# Designing an antibody Fv against a thioredoxin family protein

The target is a thioredoxin family protein from Eubacteriales.

Target sequence: MAVKQIDPKSFEAEVSRSELPVLLEFYASWCPRCAMMEDVLEQFTAEQSGRIKVYSMEEEQAAQLMEYYGVDRVPAFLAFYNGKVTGVIVGGTSKEALESMFRRK

Starting Fv, numbered sequentially along each chain: VH: EVQLVESGGGLVQPGGSLRLSCAASGFTFSSYPMSWVRQAPGKGLEWVANISEEGEQTYYLDSLKGRFTISRDNAKNSLYLQMNSLRAEDTAVYYCARIDPELGFALDPWGQGTLVTVSS VL: DIQMTQSPSSLSASVGDRVTITCRASQGIDKYLAWYQQKPGKAPKLLLYAADKLQSGVPSRFSGSGSGTDFTLTISSLQPEDFATYYCQQAFDVLTTFGQGTKVEIK

Co-folded model of the target and the binder:
Amino acid sequence: MAVKQIDPKSFEAEVSRSELPVLLEFYASWCPRCAMMEDVLEQFTAEQSGRIKVYSMEEEQAAQLMEYYGVDRVPAFLAFYNGKVTGVIVGGTSKEALESMFRRK
Amino acid sequence: EVQLVESGGGLVQPGGSLRLSCAASGFTFSSYPMSWVRQAPGKGLEWVANISEEGEQTYYLDSLKGRFTISRDNAKNSLYLQMNSLRAEDTAVYYCARIDPELGFALDPWGQGTLVTVSS
Amino acid sequence: DIQMTQSPSSLSASVGDRVTITCRASQGIDKYLAWYQQKPGKAPKLLLYAADKLQSGVPSRFSGSGSGTDFTLTISSLQPEDFATYYCQQAFDVLTTFGQGTKVEIK
Repeated sequence: MAVKQIDPKSFEAEVSRSELPVLLEFYASWCPRCAMMEDVLEQFTAEQSGRIKVYSMEEEQAAQLMEYYGVDRVPAFLAFYNGKVTGVIVGGTSKEALESMFRRK
Repeated sequence: EVQLVESGGGLVQPGGSLRLSCAASGFTFSSYPMSWVRQAPGKGLEWVANISEEGEQTYYLDSLKGRFTISRDNAKNSLYLQMNSLRAEDTAVYYCARIDPELGFALDPWGQGTLVTVSS
Repeated sequence: DIQMTQSPSSLSASVGDRVTITCRASQGIDKYLAWYQQKPGKAPKLLLYAADKLQSGVPSRFSGSGSGTDFTLTISSLQPEDFATYYCQQAFDVLTTFGQGTKVEIK
């Protein structure tokens, strides 16, 4: 299942006000480490359909959000619950690590 | 012909500032991320900073963050490195280089470098 | 931060020798490794990219191999013009890094 791209204009509606938990990836097109995450994210998205919304945002568009959340490299993964960041992974990761960000606390 | 030419190097006192420029020609500059790499006398290559195609994202060697700023002006086909609070250990030849997606994101071409000397 | 470790730091060899330089990444970088040659007073020159692909204009005596963490540059028959320092670089991460270099001296 393809991962939906969003832009900063959609962030408030799609992430901050989301009724479902959200996984947001920041990535760069010139980053092989980011490209290797594509299949992992597609698989996660398919498995979590209806339970977790999954988005990606290209680095050129994400600069202000990355600064705000204190993220200084890509790929980066932010877990949102009720508009609040509840988990952050910076660097390449696994589907299992992504899943662990959404376990009940 | 694809070319990169650095300028702006020179002698500067510790604590001083210097701005390096890199003029690009022979390719669509705005389509490529760019890099600065330095080499202290008698030492190896050390990556300094990378910048995205549009210049909105920058990445730095951790020890240089806050002192050095990479930027670009795509209308002028130019890459810049602003260096502040310079120290003796910043003495190096500074190279600009193009990140080429078709070459597995390797650096090609490189400029010929510009020497920065930080000394009292 | 992916560290690149080259071995050896320097070597001396005769014209015609087979020379092997290794590069080890601290974590997997797939095949996103480049090799550069630098002669004294000159800018580095790209030799190989994507671990084993030869850049245009580079003599076929240069070859590369490896993936993941362990990489090798080979010069099959060393020539006098191959006196230089060689660097590996991981291009896997936006925070790219270089090995410390290997100086090759001709006997």

All structures and binding changes here are computed predictions, not measurements.

## 1. Heavy-chain Q57→R

Problem: Is the heavy-chain Q57→R variant predicted to bind the target more strongly?

Solution: Yes, it is predicted to bind more strongly. In CDR-H2, glutamine rests against target E59, A63 and M66. Arginine keeps those contacts and adds a salt bridge to E59 and a hydrogen bond to the backbone of target D72. Its long, positive side chain seems well suited to this acidic patch. This variant becomes the parent sequence.

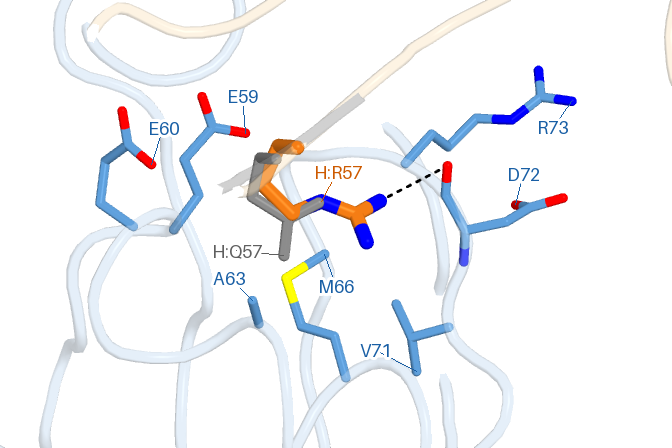
Heavy-chain Q57→R, with the old side chain gray, the new one orange, and target residues including E59, M66 and D72 blue. Only one of the repeated predictions is pictured each time, with dashes for its possible hydrogen bonds; the discussion ignores those that don't recur across predictions.

## 2. Heavy-chain E53→P/E54→K

Problem: What is the call on heavy-chain E53→P/E54→K: keep, cut, or indifferent?

Solution: Keep; predicted binding improves. Both CDR-H2 glutamates lie near target E60, and E53 also lies near target E59. Proline gives up a backbone hydrogen bond to E60, lysine retains one, and heavy-chain S52 settles against target W30 and E60. Lysine forms no salt bridge, so relief of charge repulsion is the likely benefit. Both mutations join the parent sequence, their separate contributions unknown.

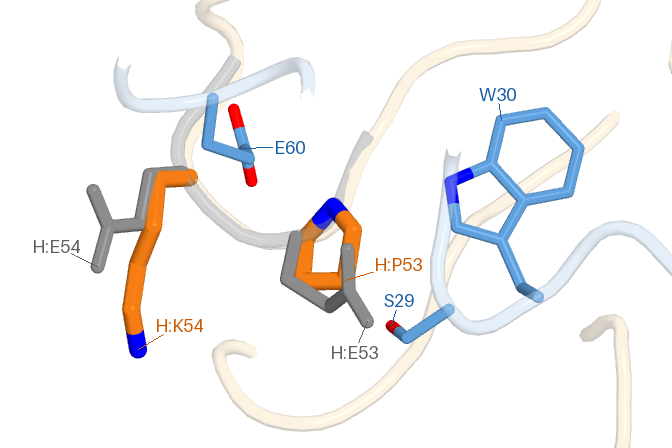
Heavy-chain E53→P/E54→K beside target S29, W30 and E60.

## 3. Light-chain F92→I/V94→Y

Problem: Would light-chain F92→I/V94→Y be a gain or a loss for binding?

Solution: A large predicted loss. In CDR-L3, F92 covers target P32, R33 and M36, and its backbone hydrogen-bonds to that of R33. Isoleucine keeps only the packing against R33. Tyrosine at 94 still meets target W30 but trades C31 and V74 for R73, and some heavy-chain contacts disappear too. Either mutation could spoil the fit, and the parent sequence stands.

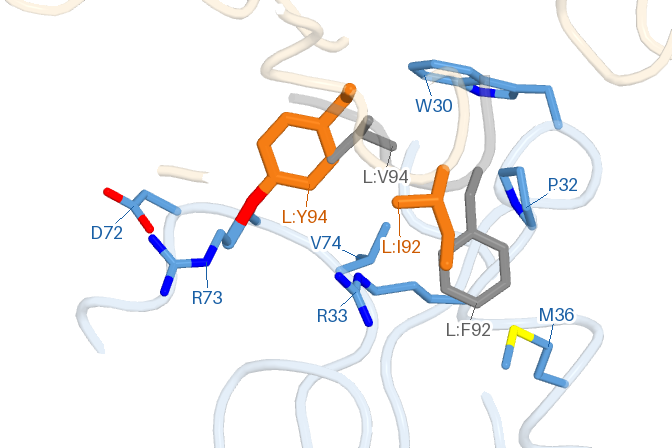
Light-chain F92→I/V94→Y with target W30, P32, R33, M36 and R73.

## 4. Heavy-chain N50→V/light-chain F92→W

Problem: Is binding diminished in the heavy-chain N50→V/light-chain F92→W variant?

Solution: Yes, predicted binding is greatly diminished. Valine in CDR-H2 still touches target W30, and tryptophan reproduces the contacts of phenylalanine. Elsewhere, heavy-chain I99 loses target W30 and light-chain V94 loses target V74. The new shapes may displace their neighbours, though the contacts hardly explain so large a drop. Neither mutation is kept.

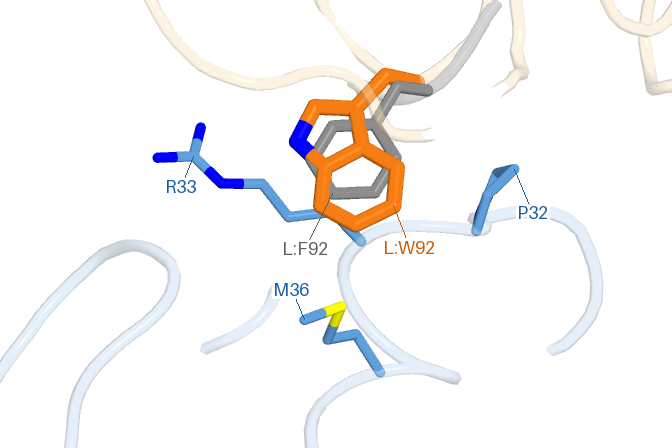
Light-chain F92→W with target P32, R33 and M36.

## 5. Heavy-chain S52→N/F105→M

Problem: Is the heavy-chain S52→N/F105→M variant predicted to bind more strongly?

Solution: No, it is predicted to bind far more weakly. Serine in CDR-H2 hydrogen-bonds to target E60, whereas asparagine bonds to target E59. Heavy-chain E56 also loses E60, and heavy-chain N50 loses target W30. In CDR-H3, methionine meets target W30 and P32 as phenylalanine does. A disturbed CDR-H2 or the missing aromatic ring could be responsible, and the pair is dropped.

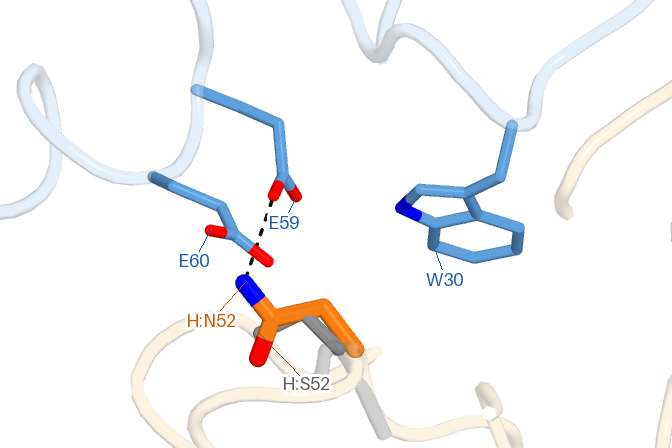
Heavy-chain S52→N with target W30, E59 and E60.

## 6. Heavy-chain S52→E/E56→Y

Problem: Keep, cut, or indifferent on heavy-chain S52→E/E56→Y?

Solution: Cut; modelled binding worsens sharply. In the parent sequence both residues hydrogen-bond to target E60, with E56 using its backbone. The variant cannot be placed reliably on the target, so its contacts are unknown. A glutamate at 52 would plausibly repel E60, but the bulky tyrosine may also contribute.

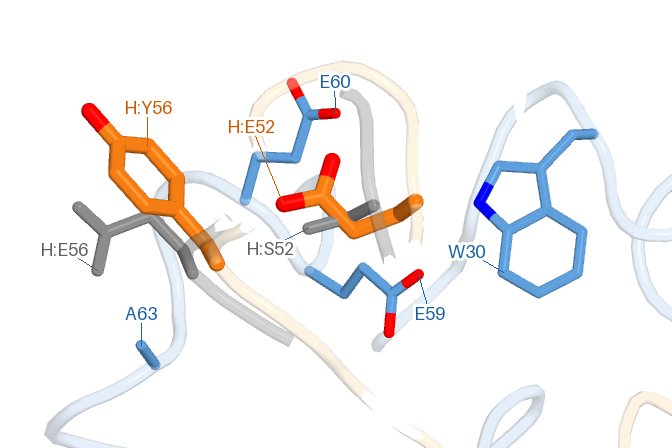
Heavy-chain S52→E/E56→Y with target W30, E59, E60 and A63.

## 7. Heavy-chain Y59→K/light-chain A91→W

Problem: Would heavy-chain Y59→K/light-chain A91→W be a gain or a loss?

Solution: A large loss in predicted binding. Y59 in CDR-H2 lies against target W30, E59 and R73 and hydrogen-bonds to E59, while A91 in CDR-L3 only grazes target P32. No trustworthy complex emerges for the variant. Lysine may be a poor substitute for the ring and its hydroxyl, or tryptophan may not fit in alanine's space. The parent sequence stays.

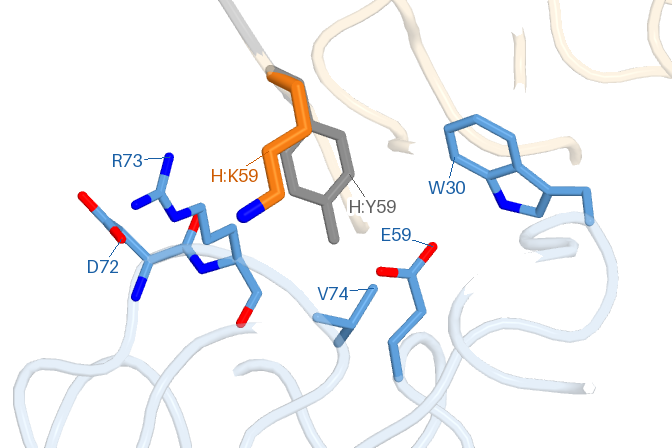
Heavy-chain Y59→K, overlaid on the parent sequence's pose, near target W30, E59 and R73.

## 8. Light-chain D30→N

Problem: Is binding diminished in the light-chain D30→N variant?

Solution: No, predicted binding is about the same. Aspartate and asparagine at this CDR-L1 position both just brush target M36. The charge has no partner on the target, which may be why removing it matters little. The parent sequence retains D30.

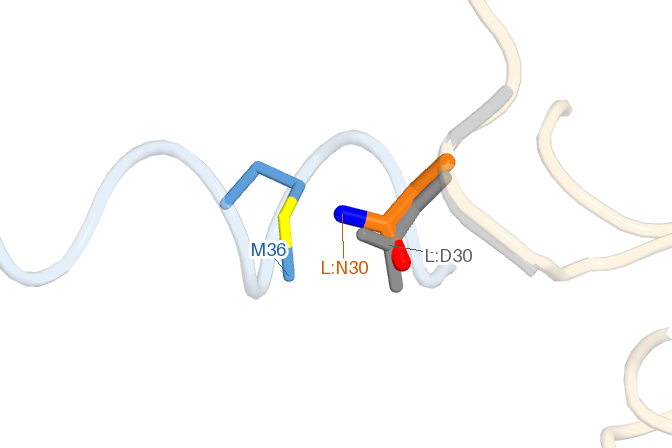
Light-chain D30→N beside target M36.

## 9. Heavy-chain R57→F

Problem: Is the heavy-chain R57→F variant predicted to bind more strongly?

Solution: No, its computed binding is much weaker. Phenylalanine still contacts target E59, A63 and M66 and even reaches E60. However, the salt bridge to E59 and the hydrogen bond to target D72 vanish, and heavy-chain I99 loses target W30. Nonpolar bulk apparently cannot replace arginine's polar interactions, so R57 stays.

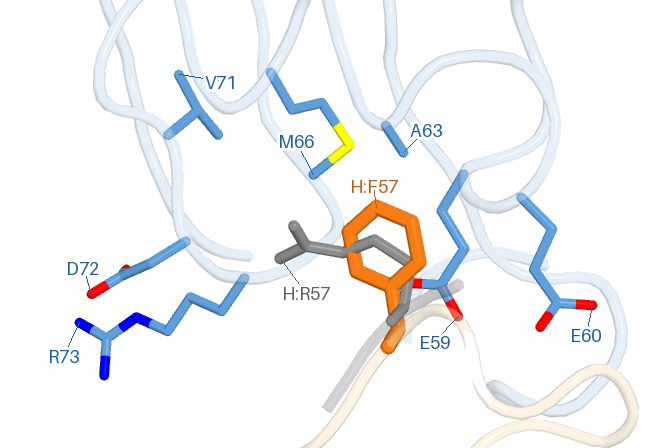
Heavy-chain R57→F with target E59, E60, A63, M66 and D72.

## 10. Heavy-chain E56→T/I99→A

Problem: What is the call on heavy-chain E56→T/I99→A: keep, cut, or indifferent?

Solution: Cut; predicted binding worsens. Threonine preserves the backbone hydrogen bond to target E60 and adds another bond to it. In CDR-H3, isoleucine leans on target W30, while alanine makes no lasting contact. The lost hydrophobic cover may outweigh the added bond, although the two mutations are not tested separately.

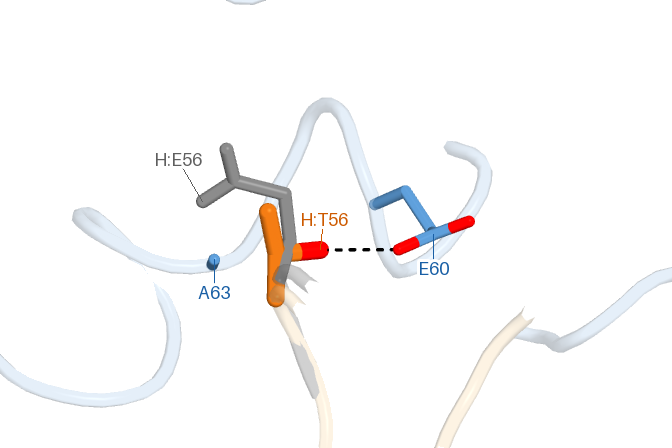
Heavy-chain E56→T with target E60 and A63.

## 11. Heavy-chain G55→F/light-chain L95→K

Problem: Would heavy-chain G55→F/light-chain L95→K be a gain or a loss?

Solution: A large predicted loss. G55 in CDR-H2 skims target E60, and L95 in CDR-L3 rests on target R73. The variant's placement is too uncertain to read contacts from. Replacing glycine could strain the loop, and lysine would bring a positive charge near R73. Neither is carried forward.

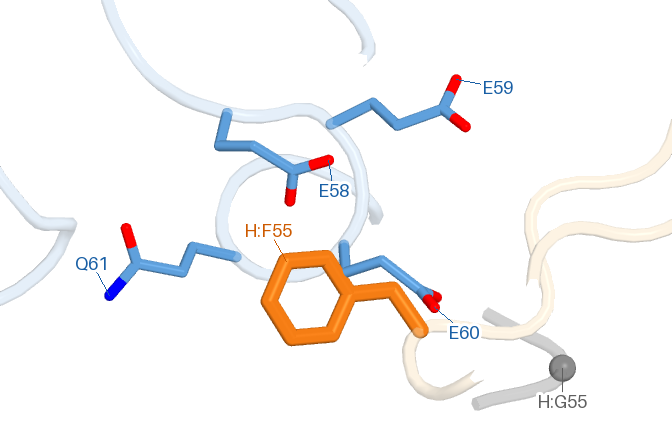
Heavy-chain G55→F, overlaid on the parent sequence's pose, near target E58, E59, E60 and Q61.

## 12. Light-chain D30→N/V94→T

Problem: Is binding diminished in the light-chain D30→N/V94→T variant?

Solution: No; predicted binding is enhanced. N30 now sits more fully against target M36. Threonine keeps valine's contact with target W30 but gives up C31 and V74, and heavy-chain Y59 loses its packing against target E59. These contacts do not readily explain the gain. Since D30→N alone changes little, the benefit probably comes from the similarly sized but more polar threonine, or from the combination. This variant becomes the parent sequence.

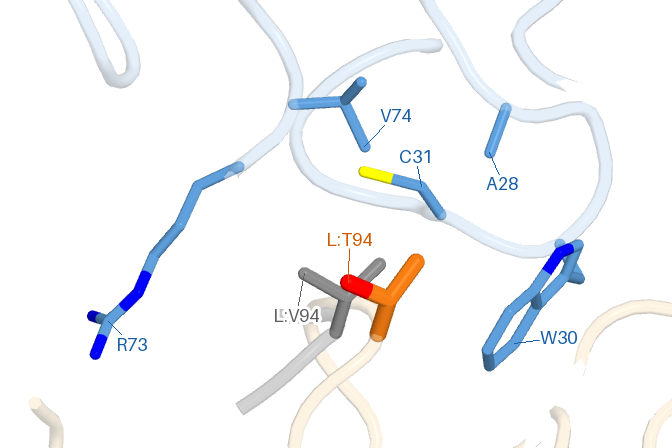
Light-chain V94→T with target W30, C31, R73 and V74.

## 13. Light-chain D93→L/T94→Y

Problem: Is the light-chain D93→L/T94→Y variant predicted to bind more strongly?

Solution: No, it is expected to bind far more weakly. D93 in CDR-L3 forms a salt bridge with target R33, and T94 touches target W30. The variant yields no dependable structure of the complex. Leucine cannot supply that salt bridge, and tyrosine at 94 also features in the loss in variant 3, so both are suspects. The parent sequence is unchanged.

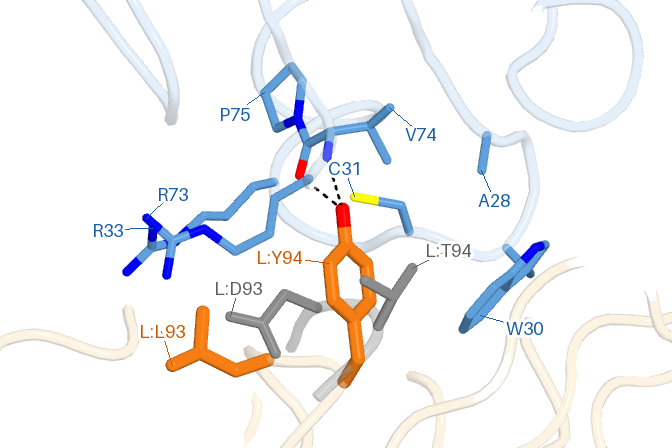
Light-chain D93→L/T94→Y with target W30, C31, R33 and R73.

## 14. Heavy-chain R57→Q/light-chain N30→E

Problem: Keep, cut, or indifferent on heavy-chain R57→Q/light-chain N30→E?

Solution: Cut; predicted binding worsens greatly. Glutamine still touches target E59 and M66 but loses the salt bridge, the bond to target D72 and the contact with target A63. Glutamate meets target M36 just as asparagine does. Variants 1 and 9 point to the missing arginine as the likely cause, though N30→E may add to it.

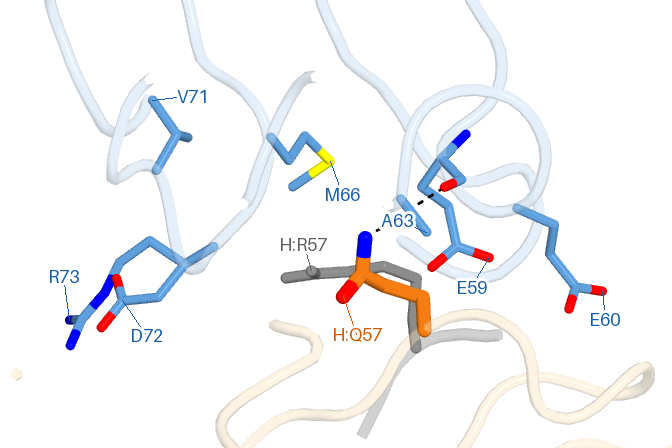
Heavy-chain R57→Q with target E59, A63, M66 and D72.

## 15. Heavy-chain G55→I/Y59→K

Problem: Would heavy-chain G55→I/Y59→K be a gain or a loss?

Solution: A large loss in modelled binding. G55 lightly touches target E60, while Y59 contacts target W30 and hydrogen-bonds to target E59. How the variant would sit is unresolved. Both positions figure in earlier losses, suggesting that glycine's flexibility and tyrosine's ring may matter, but neither is changed alone. The pair is discarded.

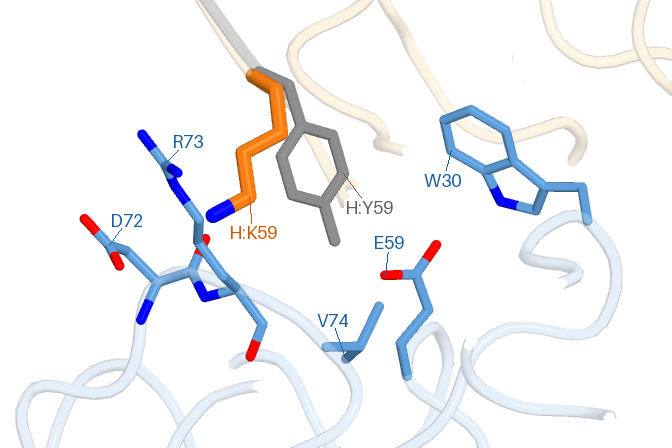
Heavy-chain Y59→K, overlaid on the parent sequence's pose, near target W30, E59 and D72.

## 16. Heavy-chain Y59→F/F105→L

Problem: Is binding diminished in the heavy-chain Y59→F/F105→L variant?

Solution: Yes, predicted binding is severely diminished. Phenylalanine lacks the hydroxyl that tyrosine offers target E59, and leucine removes the ring lying against target W30 and P32. Either conservative-looking change could matter, but without a reliable binding arrangement the cause remains open. The parent sequence stands.

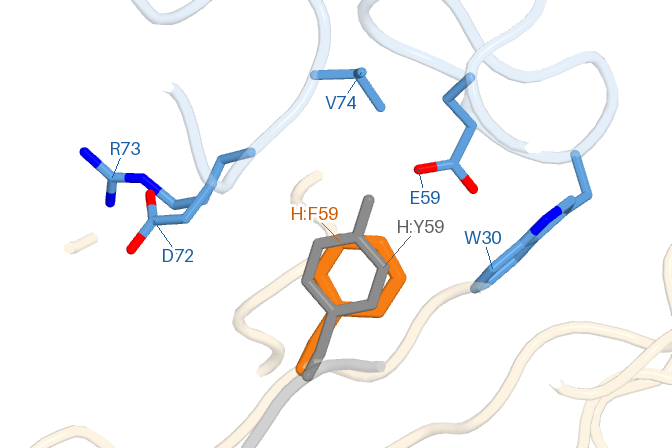
Heavy-chain Y59→F with target W30, E59 and R73.

## What the predictions favor

The best design combines heavy-chain E53→P/E54→K/Q57→R with light-chain D30→N/V94→T. It is predicted to bind far better than the start, with a confidently modelled interface.

Final sequence: VH: EVQLVESGGGLVQPGGSLRLSCAASGFTFSSYPMSWVRQAPGKGLEWVANISPKGERTYYLDSLKGRFTISRDNAKNSLYLQMNSLRAEDTAVYYCARIDPELGFALDPWGQGTLVTVSS VL: DIQMTQSPSSLSASVGDRVTITCRASQGINKYLAWYQQKPGKAPKLLLYAADKLQSGVPSRFSGSGSGTDFTLTISSLQPEDFATYYCQQAFDTLTTFGQGTKVEIK

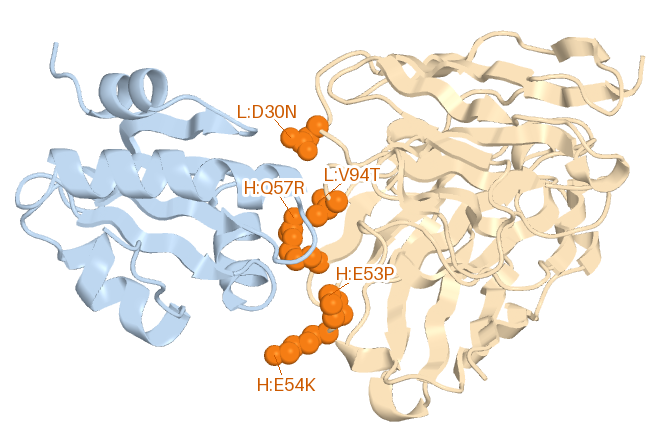
The final complex, with the target pale blue, the binder pale orange and the mutated side chains shown as orange spheres.

At target E59 and E60, the predictions favor arginine at heavy-chain 57, the best-supported choice, along with hydrogen bonds from heavy-chain S52, Y59 and the CDR-H2 backbone. They also favor replacing the glutamate pair at heavy-chain 53 and 54.

Around target W30, they favor close, largely hydrophobic cover from heavy-chain P33, N50, Y59, I99 and F105, with a compact threonine at light-chain 94. Along the target helix bearing P32, R33 and M36, the preferred design keeps aromatic light-chain F92 and acidic light-chain D93. Framework salt bridges, untested here, link heavy-chain K65 to target D72, and heavy-chain D62 and light-chain D1 to target R73.

The predictions argue most directly against giving up heavy-chain R57. On the less certain evidence of paired mutations, they also discourage enlarging heavy-chain S52 or G55, trimming heavy-chain I99, replacing heavy-chain Y59 or F105, altering light-chain F92 or D93, and placing tyrosine at light-chain 94.